The starting design is a 70-residue minibinder that lays two helices against ribosome maturation factor RimP from Cytophagales. All the structures and binding outcomes here are computed predictions, with no experimental measurement behind them.

Target: MSNLPDVGQEGHRNEQMNLKAKIAELATALLPDESFFLVHVDVSASRIKSKVTVLIDSDAGVKIDECAELSRKLGNQIEELNLIEAAYTLEVSSPGVDYPLTEARQFAKNKSRKLRVQLLDGGERVGVLEEVTEGGITVLVDGKKKEPPVQEVIPYTAIRKAQVLISFKE

Starting binder: SPNNPNAPGANASPEEIEAPRRFIQTAVARFARRYGPNSPQFRRRIRRIVQDLEEEGFYDLAAEFRRYLQ

The binder's first helix lies across the target's strands, with Phe23 against target residues 49 to 51, Tyr88 and Thr89, and reaches a target helix at Asn76 and Glu79. From the second helix, Arg45, Arg48 and Glu56 form salt bridges to the target's Glu79, Glu85 and Arg47, respectively. Several binder side chains also gather around Ile48, on a target loop. Each mutant is built on and compared with the best design so far, which I'll call the parent.

R30F replaces a first-helix arginine that rests against the target's Tyr88 and hydrogen-bonds to it. Applied to this binder, it yields a looser predicted binder. The mutant has no reliable placement on the target, so its new contacts are unknown. Phenylalanine may give up the hydrogen bond without supplying enough packing in return.

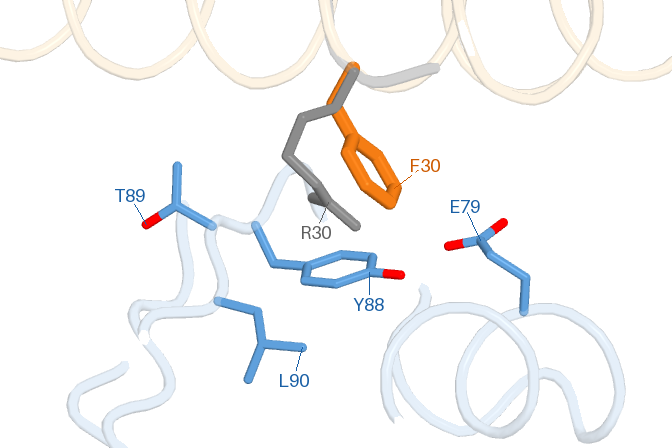
R30F overlaid on the parent's pose near target Glu79, Tyr88 and Thr89, with the old side chain gray, the new one orange and target residues blue. Throughout, dashed lines are the polar contacts of just the one model drawn; the description keeps to bonds found in a majority of the models.

R44Q changes a second-helix arginine that only grazes the target's Asn82. Versus the parent, this mutant is predicted to be much the weaker binder, and no dependable pose emerges. Such a slight contact doesn't explain the result, though the positive charge could matter near this acidic stretch of the target.

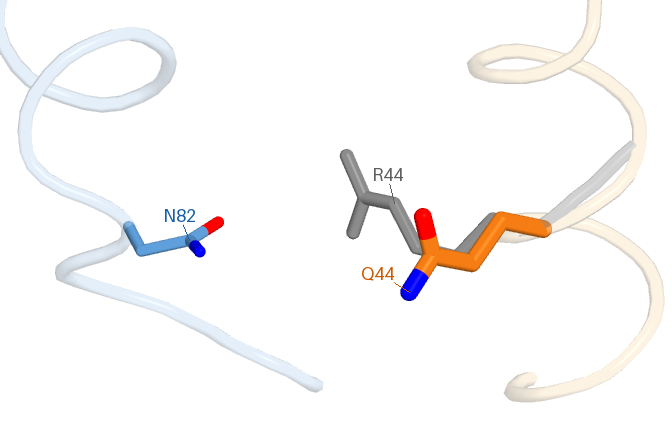
R44Q overlaid on the parent's pose, beside target Asn82.

P20L/R34Y alters two first-helix positions: Pro20 lies against the target's Ile48, while Arg34 hydrogen-bonds to the target's Asn76 and touches its Glu79. With both substitutions, the complex is expected to form more readily, and this mutant becomes the parent. Leu20 keeps the Ile48 contact, Tyr34 just brushes the target's Ser71 and Arg72, and the binder's Leu53 eases away from Ile48. Leucine may help by favoring the helix and offering a larger hydrophobic surface, but neither substitution can be credited alone.

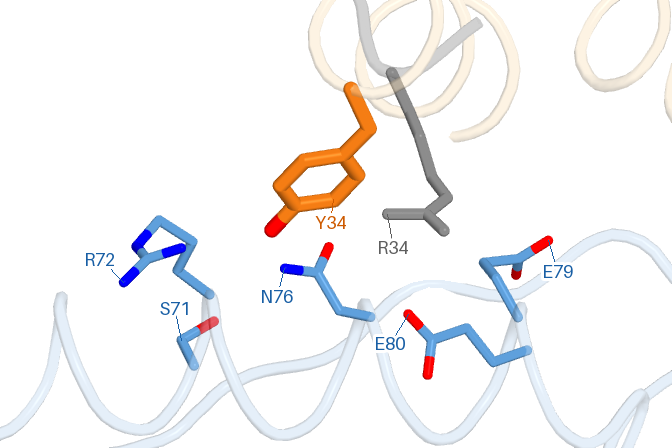
R34Y with target Ser71, Arg72, Asn76 and Glu79.

F23M/Y34R swaps the ring lying on the target's Lys49, Ser50, Tyr88 and Thr89 for methionine, and returns the lightly engaged Tyr34 to arginine. The predicted interaction suffers badly, leaving no trustworthy pose. I suspect a flexible methionine covers the strands less well than a flat ring, although the reversion at 34 may share the blame.

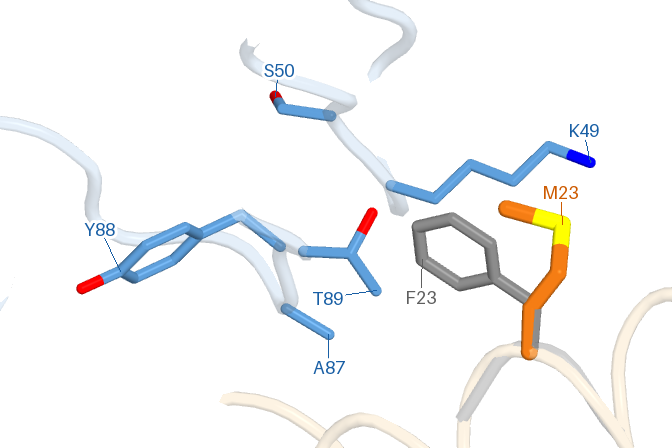
F23M overlaid on the parent's pose, among target Lys49, Ser50, Tyr88 and Thr89.

Q51D/D52E changes neighbors on the second helix, where Gln51 has no lasting target contact and Asp52 leans on the target's Ile48. The computed outcome against the parent is a large loss, with no well-defined complex. Either the extra negative charge at 51 or the longer acid at 52 could be responsible.

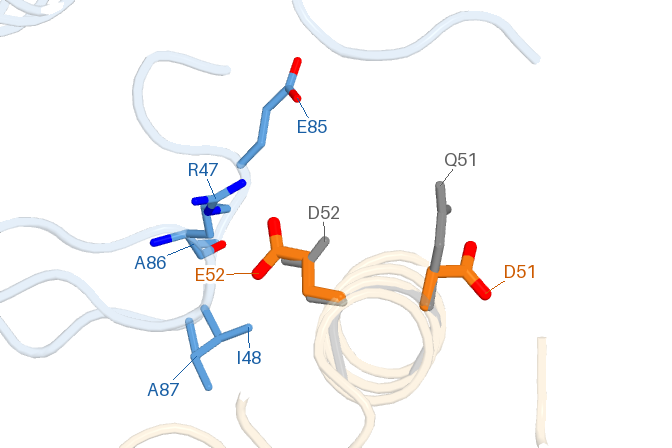
Q51D/D52E overlaid on the parent's pose, near target Arg47, Ile48 and Glu85.

S1G removes the side chain from the binder's N-terminal residue, which sits in a loop and makes no persistent contact with the target. This mutant is predicted to bind just like the parent, so serine stays. Glycine finds no contact either, presumably because this end of the chain lies outside the interface.

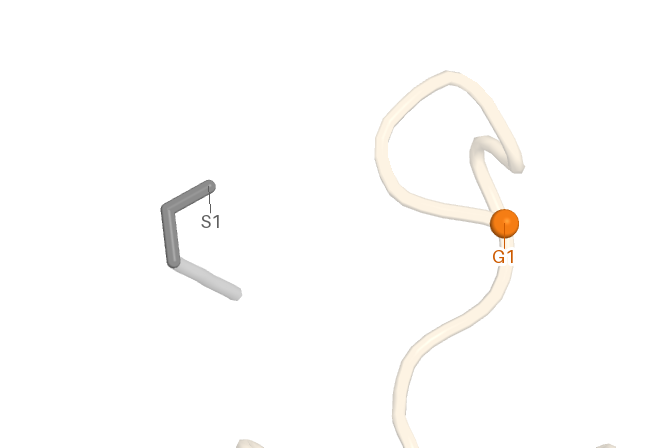
S1G with the parent overlaid on the new pose and no target residue close enough to draw.

D52E, on its own, lengthens the acidic side chain beside the target's Ile48 by one methylene. It yields a far looser binder in the prediction, without a credible pose. So this substitution does not need Q51D to do harm. Since the charge is unchanged, the trouble may be where the longer side chain puts its carboxylate next to a hydrophobic residue.

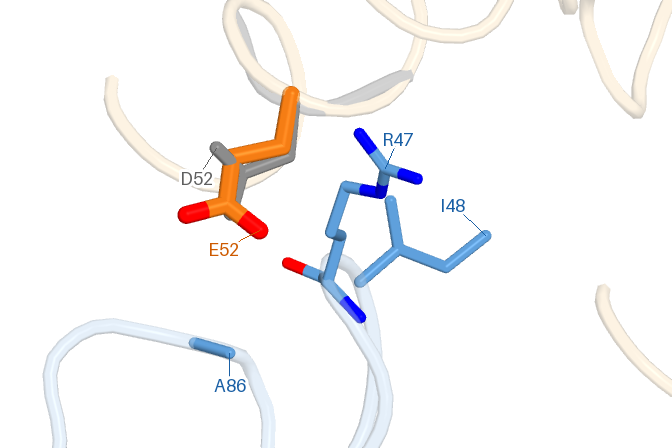
D52E overlaid on the parent's pose, with target Arg47, Ile48 and Ala86.

R48F/D52E combines that same change beside the target's Ile48 with replacement of the binder's Arg48, which lies along the target's Glu85 and forms a salt bridge with it. Versus the parent, this is probably the weaker binder, though the predicted drop is smaller than for D52E alone. Phe48 rests on the target's Glu85 and Ala86, Glu52 touches the target's Ile48 and pairs with its Arg47, and the binder's Leu53 settles back onto Ile48. Glutamate can evidently fit at 52 in some settings, but the new contacts seem not to repay the lost Glu85 bridge.

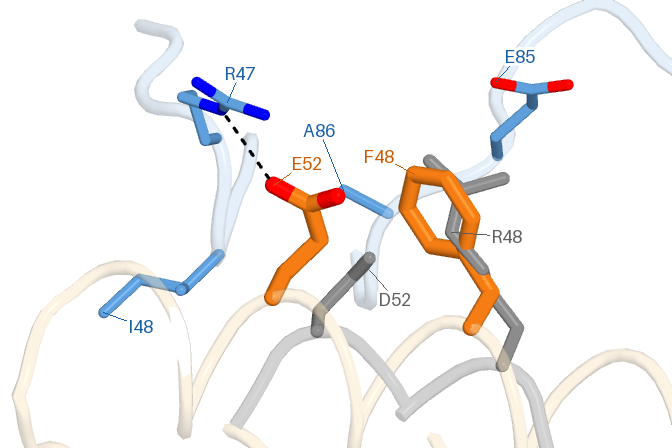
R48F/D52E with target Arg47, Ile48, Glu85 and Ala86.

F23W/R44N enlarges the ring that covers the target's strands around Ser50 and Tyr88, and shortens the residue that skims the target's Asn82. If the binder takes both, the complex is expected to form far less readily. No reliable pose is available to inspect. Tryptophan may be too bulky here, but losing Arg44 was already costly in R44Q, so I can't pin this on the ring.

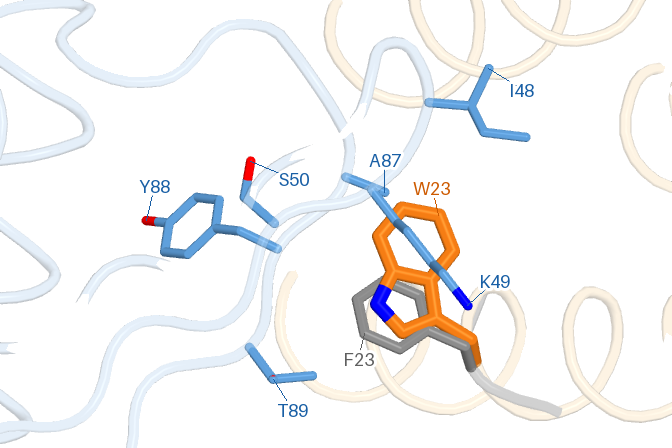
F23W overlaid on the parent's pose, among target Lys49, Ser50, Tyr88 and Thr89.

L53F puts an aromatic ring on the second helix, in place of a leucine that now only grazes the target's Ile48. The modelled interaction suffers heavily, and the binder's placement becomes uncertain. That faint contact explains little. The ring might crowd the other side chains around Ile48 or disturb the packing between the binder's own helices.

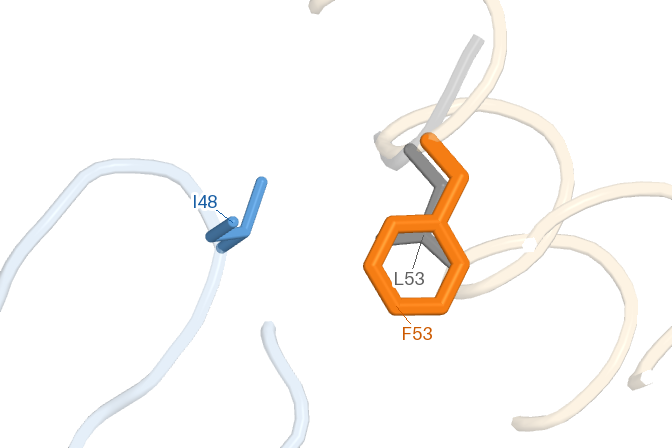
L53F overlaid on the parent's pose, beside target Ile48.

A27H/R48N replaces a first-helix alanine lightly touching the target's Ala87, Tyr88 and Thr89, along with the arginine paired with the target's Glu85. Relative to the parent, the predicted result is a large loss, with no convincing bound arrangement. Histidine may not fit where a methyl group did, and asparagine cannot keep a salt bridge, but the two effects can't be separated here.

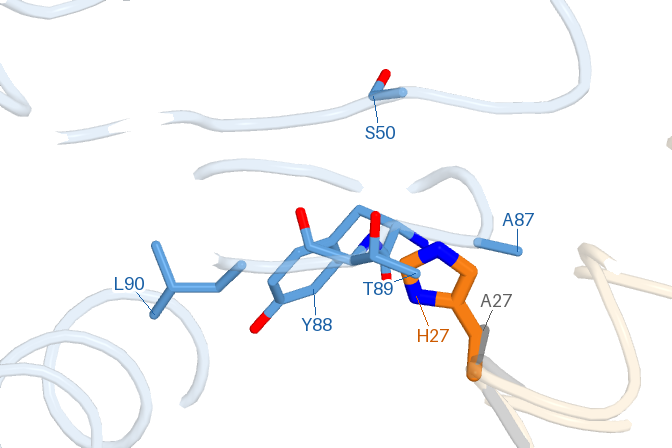
A27H overlaid on the parent's pose, facing target Ala87, Tyr88 and Thr89.

S1Y places a large aromatic residue at the N-terminus, where serine has no regular partner on the target. The prediction is that it binds about as well as the parent, which is kept. Tyrosine picks up no lasting contact, and together with S1G this suggests that size matters little here.

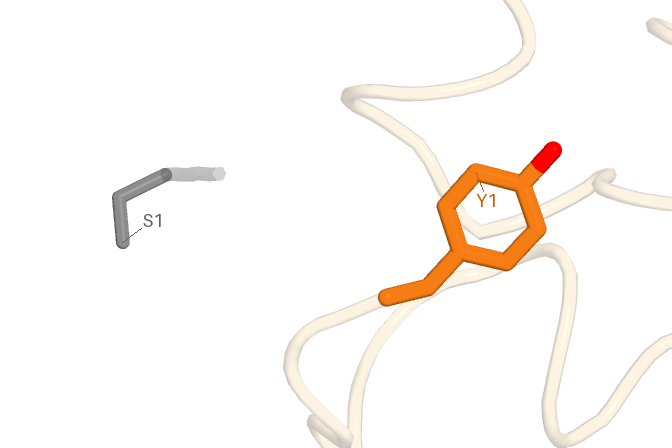
S1Y with the parent overlaid on the new pose and no target residue within drawing range.

R48Y exchanges the arginine that bridges to the target's Glu85 for tyrosine, with nothing else altered. It yields a much looser predicted binder whose pose is unresolved. Every mutant that removes Arg48 has fared worse, which points to the charge pair as important, although that alone doesn't explain why R48F/D52E loses less.

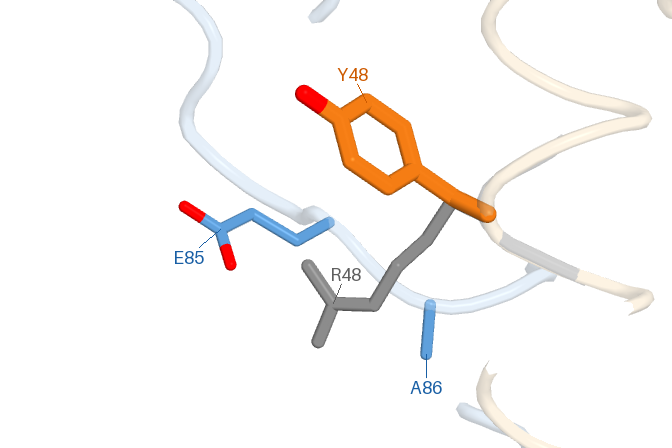
R48Y overlaid on the parent's pose, with target Glu85 and Ala86.

A27M extends the small side chain facing the target's Ala87, Tyr88 and Thr89. Against the parent, this mutant is computed to be the weaker binder by a wide margin, and it cannot be placed with any certainty. The likely reason is that the helix passes too close to the target here to admit a long side chain, which would also fit the mutant carrying A27H.

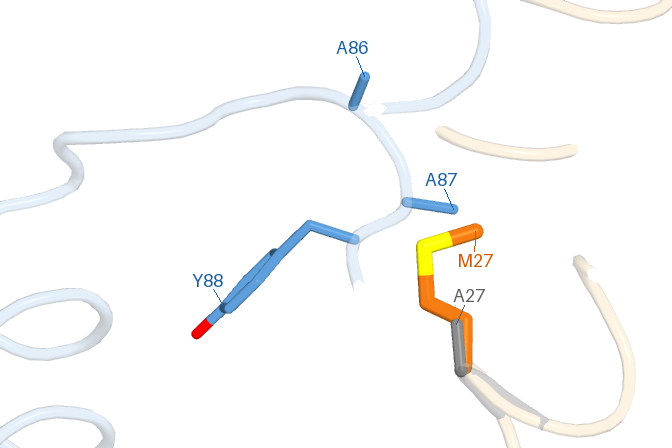
A27M overlaid on the parent's pose, facing target Ala86, Ala87 and Tyr88.

D52L trades the aspartate against the target's Ile48 for a similarly branched but nonpolar side chain. With this substitution, the complex is predicted to form more readily, and the mutant becomes the parent, keeping P20L/R34Y. Leu52 lies against the target's Arg47 and Ala86. Leucine probably suits the alanine methyl and the aliphatic stem of arginine, and unlike either acid it has no charge to desolvate. The gain comes even though the binder's Arg48 now sits near the like-charged Arg47 of the target.

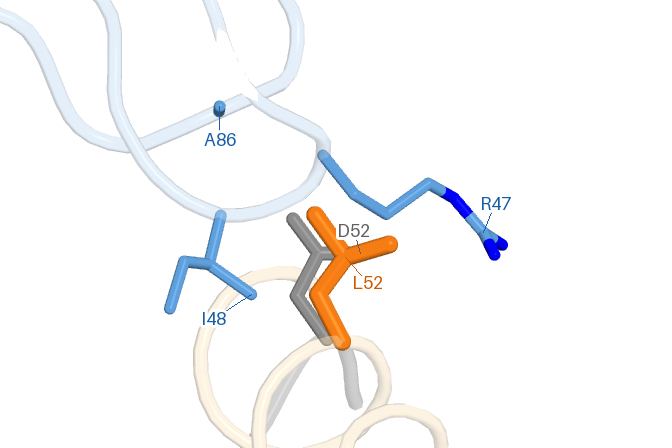
D52L with target Arg47, Ile48 and Ala86.

R30W puts an indole in place of the first-helix arginine that touches and hydrogen-bonds to the target's Tyr88. The predicted interaction benefits, and the substitution is carried forward. Trp30 rests on the target's helix instead, at Gly75 and Glu79. Glycine leaves an open patch on a helix surface, which a broad ring could plausibly cover. Phenylalanine may have been too small to do the same, but R30F was made in a different parent, so the comparison is imperfect.

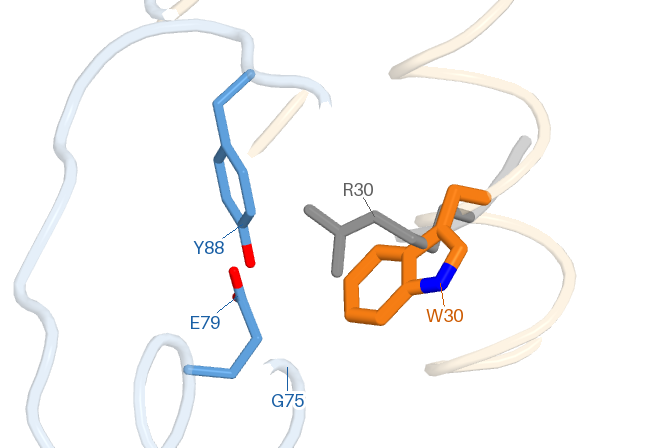
R30W with target Gly75, Glu79 and Tyr88.

The best design overall is therefore P20L/R30W/R34Y/D52L. It is predicted to bind far better than the starting design, and its interface is modelled with confidence.

Final binder: SPNNPNAPGANASPEEIEALRRFIQTAVAWFARYYGPNSPQFRRRIRRIVQLLEEEGFYDLAAEFRRYLQ

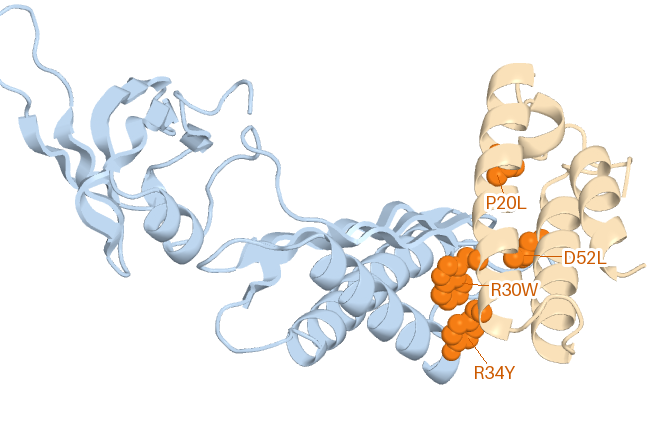
The final complex, with the target pale blue, the binder pale orange and the side chains that differ from the start as orange spheres.

On the binder's first helix, the predictions favor hydrophobic and aromatic side chains arranged around one small residue. Leu20 meets the target's Ile48, Phe23 covers the target's strands, and Ala27 fits closely against the target's Ala87 and Tyr88. Trp30, Phe31, Tyr34 and Tyr35 then surround the target's Glu79, with Tyr35 supplying a hydrogen bond. Bear in mind that Leu20 and Tyr34 are supported only as a pair.

On the second helix, they favor complementary charges on either side of a nonpolar patch. Arg45 and Arg48 pair with the target's Glu79 and Glu85, Ile49 and Leu52 cover the target's Ala87 and Ala86, and Glu55 and Glu56 pair with the target's Arg47. The binder's Arg44 and Leu53 look worth keeping despite their scant contacts, whereas position 1 appears indifferent. The changes the predictions argue against are added bulk at 27 or 53, an acid at 52, loss of arginine at 44 or 48 and, less certainly, replacement of Phe23.